The target was a PilZ domain-containing protein from Hyphomicrobiales, possibly a single domain of it: MARVKPPQERRREERQRTRLRSGKIVNLDGRFVVECQFIDIAPHGAKIRVREALYMPERFWLFDDHYARALLARLAWRKGREFGVEFIIDPTVIPLDEERLAHLAGKYYSL

The starting binder was a nanobody of 119 residues: QVQLAETGGGLVQPGGARTLSCAASESILSLILMGWYRQAPGKPRELVAEINVGGYATYGDSLKGRFTISRDNAANTVNLQMNNLAPEDTALYYCNALRQYKLIITEYWGQGTQVTVSS

Predicted structure:
């Protein structure tokens, strides 16, 4: 195992997290809950992390900011600030156009 | 606006079988997802089974092959066949349905039907 110099990478971890794939949790009634980061994503689910320990609904919209889409999801498990979610198969994806995203983001940015 | 009515609950002996039925007040073709949840006293509500309009079903982790959900579009019902029932299956069973309009999901619940597995 070759070593490249790793030590200075530790101090930039907070900045690296702002580059992670971001998302938003939105209630089924359209109300914003919390911002999250995708730790990983698979065809049928994802692992996400939130900054705050908040109540999480059993079912919710998971906004995927990278692809500008909303995924209908179900909470599968919780460990601290990390959550496993399963995508509800049908309907699982709603494309969000620029107008819809701007409307939602402006309305739900602070709760 | 959507009413859900469960039938089929009651007392059953261990190892027994039972079918729950959920009738909807409007066409189940207009509901994007229907399913069954259950809640035992002192426990959180948990998914039992759900089925989409295309017939694709998903089951709760703890139910491994003992339960089967189906839809009957002609009868306008969603049914839960439960086999090999055990005391731990004792719970209030609720029908659930989702209706979507754009990003708004409206959730409907039945009143619940009690299934009690005697010891």
């Amino acid at each position: 195992m070759a070593r490249v110099k790793p030590p200075q990478e530790r101090r930039r971890e907070e900045r690296q997290r702002t580059r992670l794939r971001s998302g938003k949790i939105v209630n089924l009634d359209g109300r914003f809950v919390v911002e999250c980061q995708f730790i990983d994503i698979a065809p049928h689910g994802a692992k996400i992390r939130v900054r705050e320990a908040l109540y999480m609904p059993e079912r919710f919209w998971l906004f995927d900011d990278h692809y500008a889409r909303a995924l209908l999801a179900r909470l599968a498990w919780r460990k601290g600030r990390e959550f496993g979610v399963e995508f509800i198969i049908d309907p699982t994806v709603i494309p969000l156009d620029e107008e819809r995203l701007a409307h939602l983001a402006g309305k739900y940015y602070s709760l | 606006q959507v009413q859900l009515a469960e039938t089929g609950g009651g007392l059953v002996q261990p190892g027994g079988a039972r079918t729950l039925s959920c009738a909807a007040s409007e066409s189940i073709l207009s509901l994007i997802l229907m399913g069954w949840y259950r809640q035992a006293p002192g426990k959180p509500r948990e998914l039992v089974a759900e089925i989409n309009v295309g017939g694709y079903a998903t089951y709760g982790d703890s139910l491994k092959g003992r339960f089967t959900i189906s839809r009957d579009n002609a009868a306008n019902t969603v049914n839960l066949q439960m086999n090999n029932l055990a005391p731990e299956d004792t719970a209030l069973y609720y029908c659930n349905a989702l209706r979507q309009y754009k990003l708004i999901i409206t959730e409907y619940w039945g009143q619940g039907t009690q299934v009690t597995v005697s010891s």

The site spanned the target's strand residues R59, W61, L72 and R74, loop residues L28, D29, G30, E58, I88, I89, I94 and L96, and helical residues V93, R100, H103 and L104. Numbering runs sequentially along each chain, without an antibody scheme. All structures and binding outcomes here came from a structure prediction model, and none was measured in an assay.

At the start, target R59 was ringed by the binder's framework Y37 and CDR3 residues N96, L98 and E107. Further along CDR3, the backbones of L103 and I105 hydrogen-bonded to target W61 and L28 respectively, while I104 lay against target D29. The binder's L33, in CDR1, rested on target I88, and its framework R45 paired with target E58.

The first mutant, N96Y/L98R (N96→Y/L98→R), was predicted to be deleterious. The binder's N96 had hydrogen-bonded to target R59 and its L98 had leaned on the same arginine, but the mutant could not be placed reliably. A bulky ring and a new positive charge beside R59 could each have been responsible. The starting sequence remained the working design.

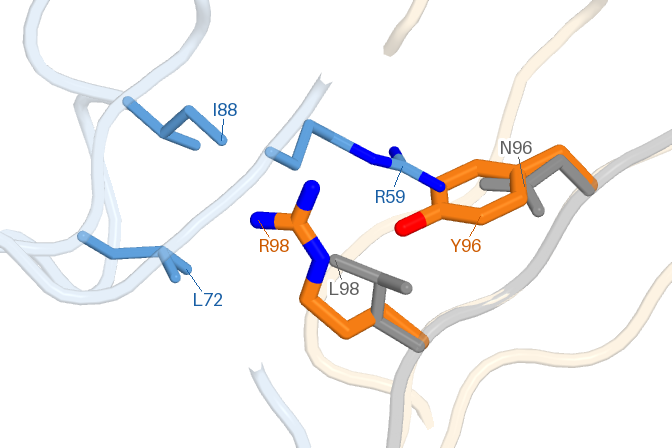
N96→Y/L98→R overlaid on the earlier pose near target R59, L72 and I88, with old side chains gray, new ones orange and target residues blue. Only one of the repeated predictions is pictured each time, with dashes for its possible hydrogen bonds; only those that persist from model to model count as bonds in the text.

E50→Y/L98→I/I105→H also came out as deleterious in the prediction, with no dependable pose. In CDR2, E50 had only grazed target R59 and I88, whereas I105 had pressed against target L28 and W61. A polar histidine may suit that hydrophobic patch poorly, though the shape change at 98 or the lost charge at 50 could also have mattered.

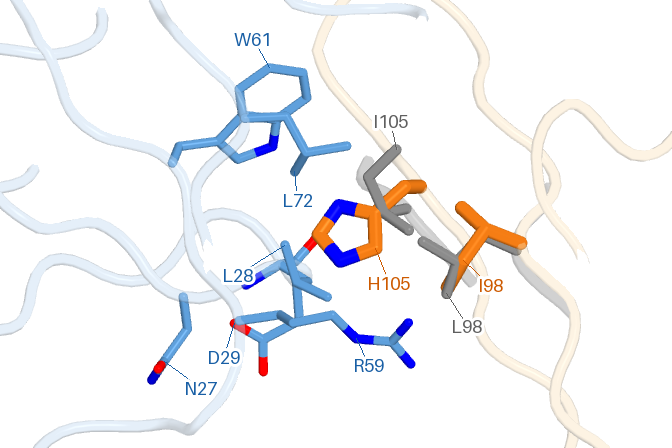
L98→I and I105→H overlaid on the earlier pose, with target L28, R59, W61 and L72.

The single edit Y56→K was predicted to be neutral and was not kept. This CDR2 tyrosine had no lasting contact with the target, so there was probably little to lose. The mutant's pose was uncertain, however, leaving the lysine's role unknown.

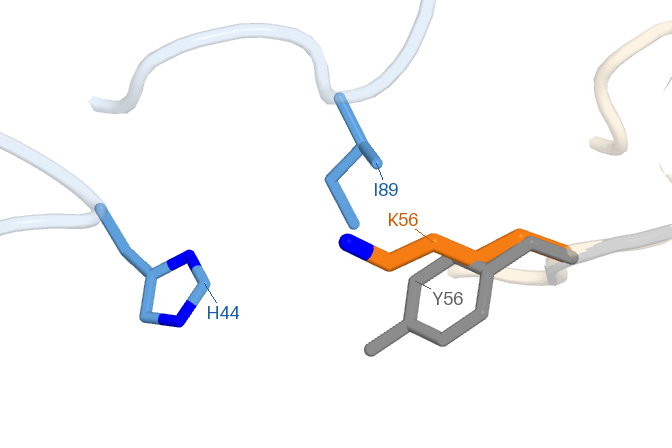
Y56→K overlaid on the earlier pose, near target H44 and I89.

For L33→Q/Y56→F the prediction was deleterious, and the binder's placement was again unclear. Glutamine put a polar amide where leucine had met the nonpolar target I88. That seemed a likelier cause than removing a hydroxyl at the unengaged position 56, but the edits were not separated.

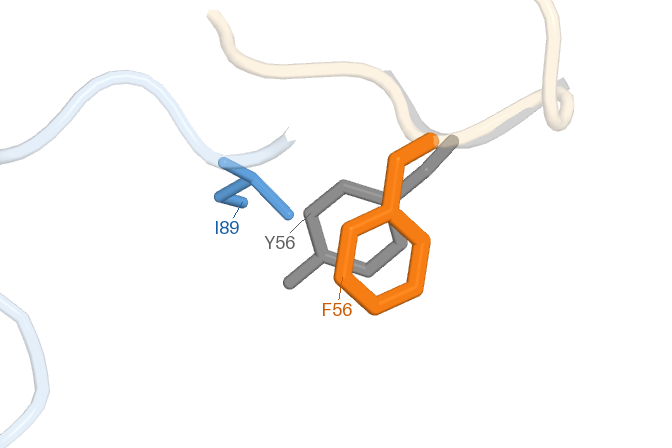
Y56→F overlaid on the earlier pose, beside target I89.

Three CDR3 edits together, N96→Y/Q100→L/K102→D, were predicted to be deleterious and gave no trustworthy pose. The binder's Q100 and K102 had only brushed target W61, with Q100 also near target I94. Tyrosine at 96 had now appeared in two weaker mutants, suggesting that the small amide was a better partner for target R59.

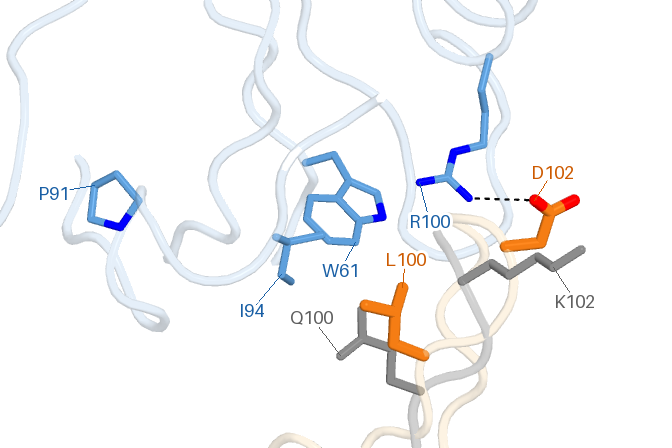
Q100→L and K102→D, with target W61, P91, I94 and R100.

Y56→Q/K102→G was predicted to be beneficial and became the working design. Binder position 56 still had no stable partner, and position 102 still just skimmed target W61, so their contacts did not explain the gain. Glycine may have let CDR3 bend more easily, or removed a positive charge unwelcome near target R100.

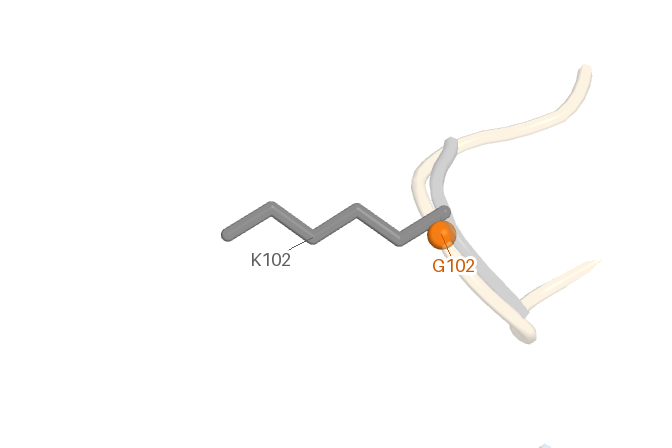
K102→G, with no target residue close enough to be drawn.

A strongly deleterious effect was predicted for L103→I/E107→D, which had no well-defined pose. In the working design, binder L103 sat against target W61 and L96, while E107 touched target L28 and formed a salt bridge with target R59. Aspartate keeps the charge but is one carbon shorter, and may have fallen short of the arginine.

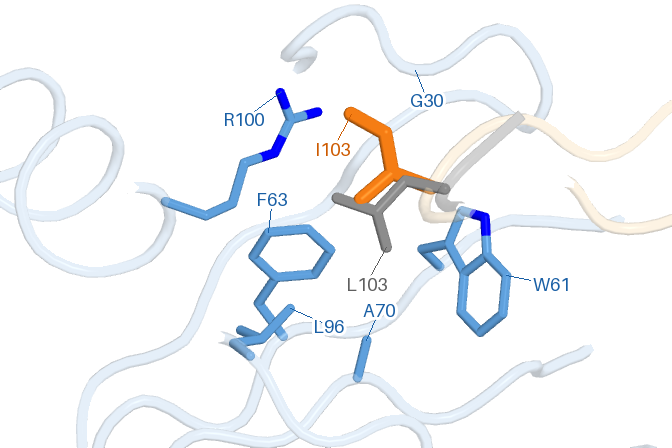
L103→I overlaid on the earlier pose, among target G30, W61, F63, L96 and R100.

G54→E/L103→I was beneficial by prediction, and both edits were carried forward. The isoleucine preserved the backbone hydrogen bond and side-chain contact with target W61, trading target L96 for R100. E54, in CDR2, found no regular partner. Since isoleucine was acceptable here, E107→D became the main suspect in the previous mutant.

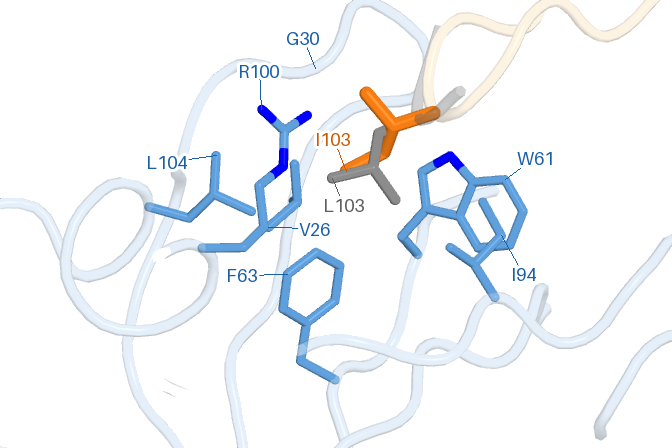
L103→I, surrounded by target G30, W61, I94, R100 and L104.

N52→T/I103→Y was predicted to be deleterious. In CDR2, threonine gave up the asparagine's hydrogen bond to the backbone of target D90 and only grazed target I89. The tyrosine kept the backbone bond to target W61 and the contact with target R100, but no longer nestled against the tryptophan. Binder E107 also lost touch with target L28. These losses may together have outweighed anything the ring offered in this setting.

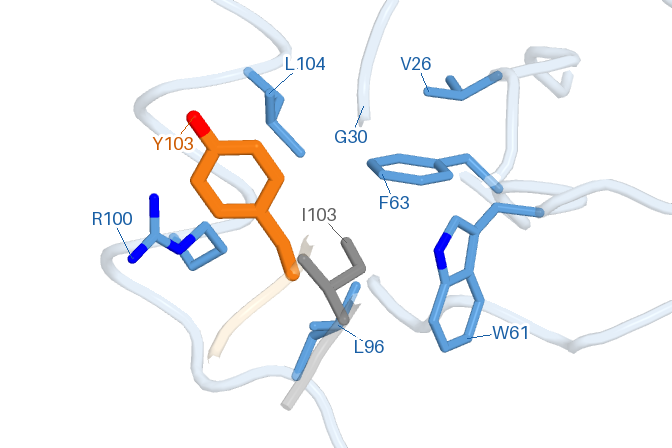
I103→Y, with target G30, W61, L96, R100 and L104.

With T58→L/I103→R, the predicted effect was severely deleterious and no convincing pose emerged. The binder's T58, in CDR2, had made only glancing contact with target I89. Arginine at 103 brought a positive charge to a partly hydrophobic spot next to target R100, a plausible source of repulsion.

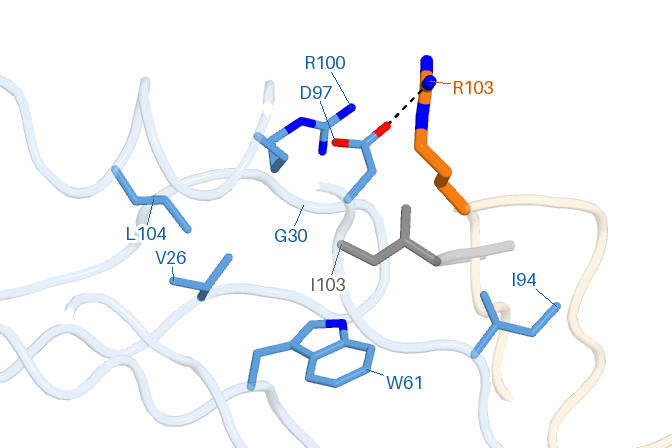
I103→R, with target W61, I94, D97, R100 and L104.

E54→P/I105→M was likewise predicted to be highly deleterious, leaving the pose unresolved. Methionine is hydrophobic, but its flexible chain may have fitted target L28 and W61 less well than the branched isoleucine. Alternatively, proline could have distorted CDR2, even though E54 had no consistent target contact.

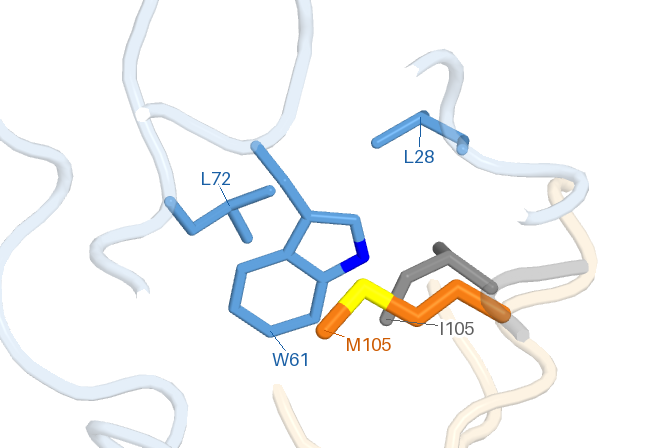
I105→M overlaid on the earlier pose, with target L28, W61 and L72.

The prediction for N52→T/Q56→K/Q100→L was beneficial, making it the new working design. The pose shifted. T52 again gave up the bond to target D90, and K56 exchanged the contact that Q56 had by then made with target I89 for light ones with target F87 and I88. Binder L100 lay on target W61 as the glutamine had, offering the ring a fully nonpolar surface.

Elsewhere, binder E54 gained contact with target V93 and binder I103 reached target H103 and L104, while binder E107 left target L28. The broader contact with the helical residues may explain the gain, which could not be assigned to one edit.

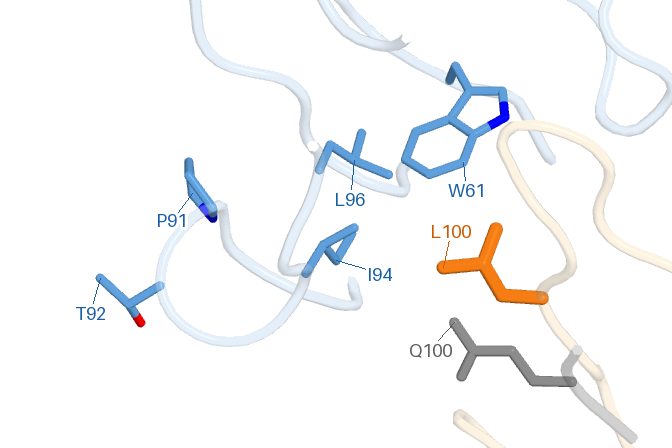
Q100→L, beside target W61, P91, I94 and L96.

G102→Q/I103→M was predicted to be markedly deleterious. The glutamine only brushed target R100, adding nothing to the glycine's faint contacts. Methionine kept the backbone bond to target W61 and lay against target W61, L96 and R100, but lost target H103 and L104. That retreat, or the loss of glycine's flexibility, may have been the cost.

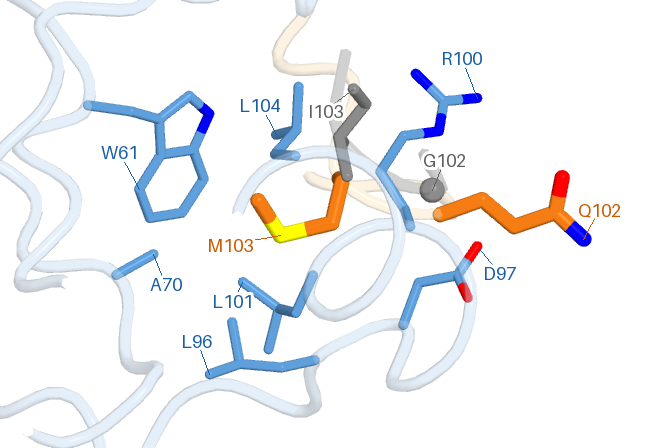
G102→Q and I103→M, with target W61, L96, R100 and L104.

Making L98→Q/I103→T had a large deleterious effect in the prediction, and the binder adopted a different pose. Q98 left target R59 and merely skimmed target R69. T103 lost the bond to target W61 and the helical contacts, ending up loosely near target Y67 and A68. Making two hydrophobic anchors polar at once probably left too little to hold CDR3 in place.

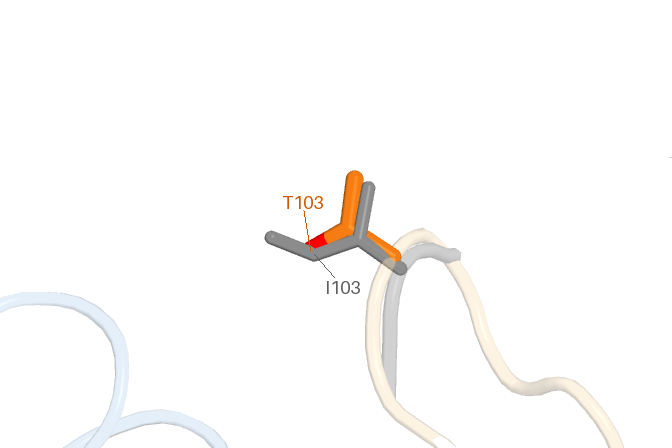
I103→T with the old binder overlaid on the new pose, and no target residue near enough to draw.

On its own, I103→Y was predicted to be beneficial, and it entered the working design. The tyrosine retained the backbone bond to target W61 and the contacts with target R100, H103 and L104. It also reached target G30 and hydrogen-bonded to target H103. The earlier, deleterious tyrosine mutant differed from this one only in having glutamine at binder positions 56 and 100. The shifted pose that came with K56 and L100 may therefore have positioned the ring to use both its surface and its hydroxyl.

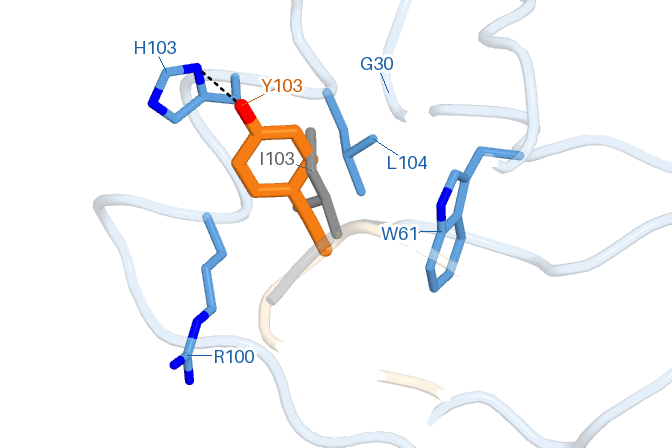
I103→Y, with target G30, W61, R100, H103 and L104.

V53→I was neutral in the prediction and was left out. Both residues at this CDR2 position only grazed target V93, so the extra carbon apparently found nothing to fill.

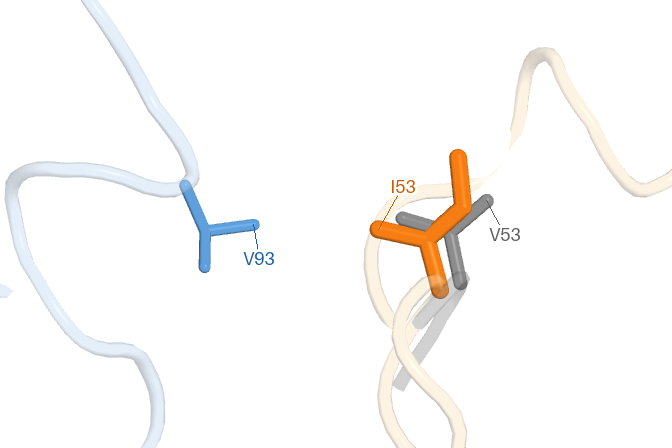
V53→I, next to target V93.

L33→I/L100→I/G102→E was predicted to be strongly deleterious, with no reliable pose. The binder's two leucines had rested on target I88 and W61 respectively, and isoleucine's branch near the backbone may have spoiled either fit. Glutamate also replaced the flexible glycine close to target L96 and R100. The three effects could not be told apart.

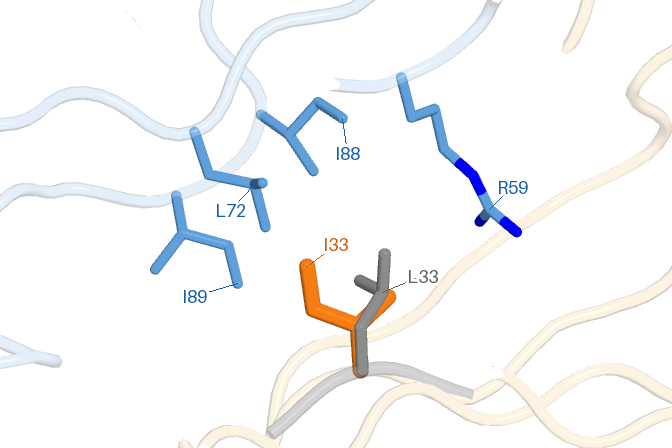
L33→I overlaid on the earlier pose, with target R59, L72, I88 and I89.

The best design overall was the working design reached with the lone I103→Y edit. Relative to the start it carried N52→T/G54→E/Y56→K/Q100→L/K102→G/L103→Y, and its predicted binding was far better, with a confidently modelled interface.

Its sequence was: QVQLAETGGGLVQPGGARTLSCAASESILSLILMGWYRQAPGKPRELVAEITVEGKATYGDSLKGRFTISRDNAANTVNLQMNNLAPEDTALYYCNALRLYGYIITEYWGQGTQVTVSS

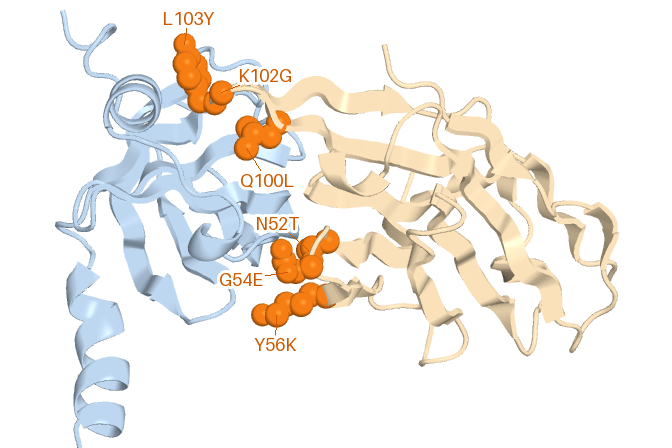
The whole final complex, with the target pale blue, the binder pale orange and side chains that differ from the start as orange spheres.

The predictions favored a binder whose CDR3 was fastened by backbone hydrogen bonds, from position 103 to target W61 and from 105 to target L28, with hydrophobic side chains around them. In the final design, binder L100 covered target W61 and I105 lay against target L28, W61 and L72. Position 103 did best as a tyrosine reaching target R100, H103 and L104, though only alongside K56 and L100. Glycine was the preferred neighbor at 102.

The target's strand arginines called for polar and acidic partners. Target R59 took hydrogen bonds from binder Y37 and N96, a salt bridge from E107 and nonpolar contact from L98, while target R74 engaged binder Y37 and E50. At the edge, binder I32, L33 and E54 met target I89, I88 and V93 respectively, and CDR2 accepted several changes.

The predictions argued against bulk at binder position 96, a shorter acid at 107, replacing L33, L98 or I105, giving up G102, and arginine, threonine or methionine at 103. All of these cautions came from mutants with several edits, so each is less certain than the gain from tyrosine at 103, the only predicted improvement traced to a single edit.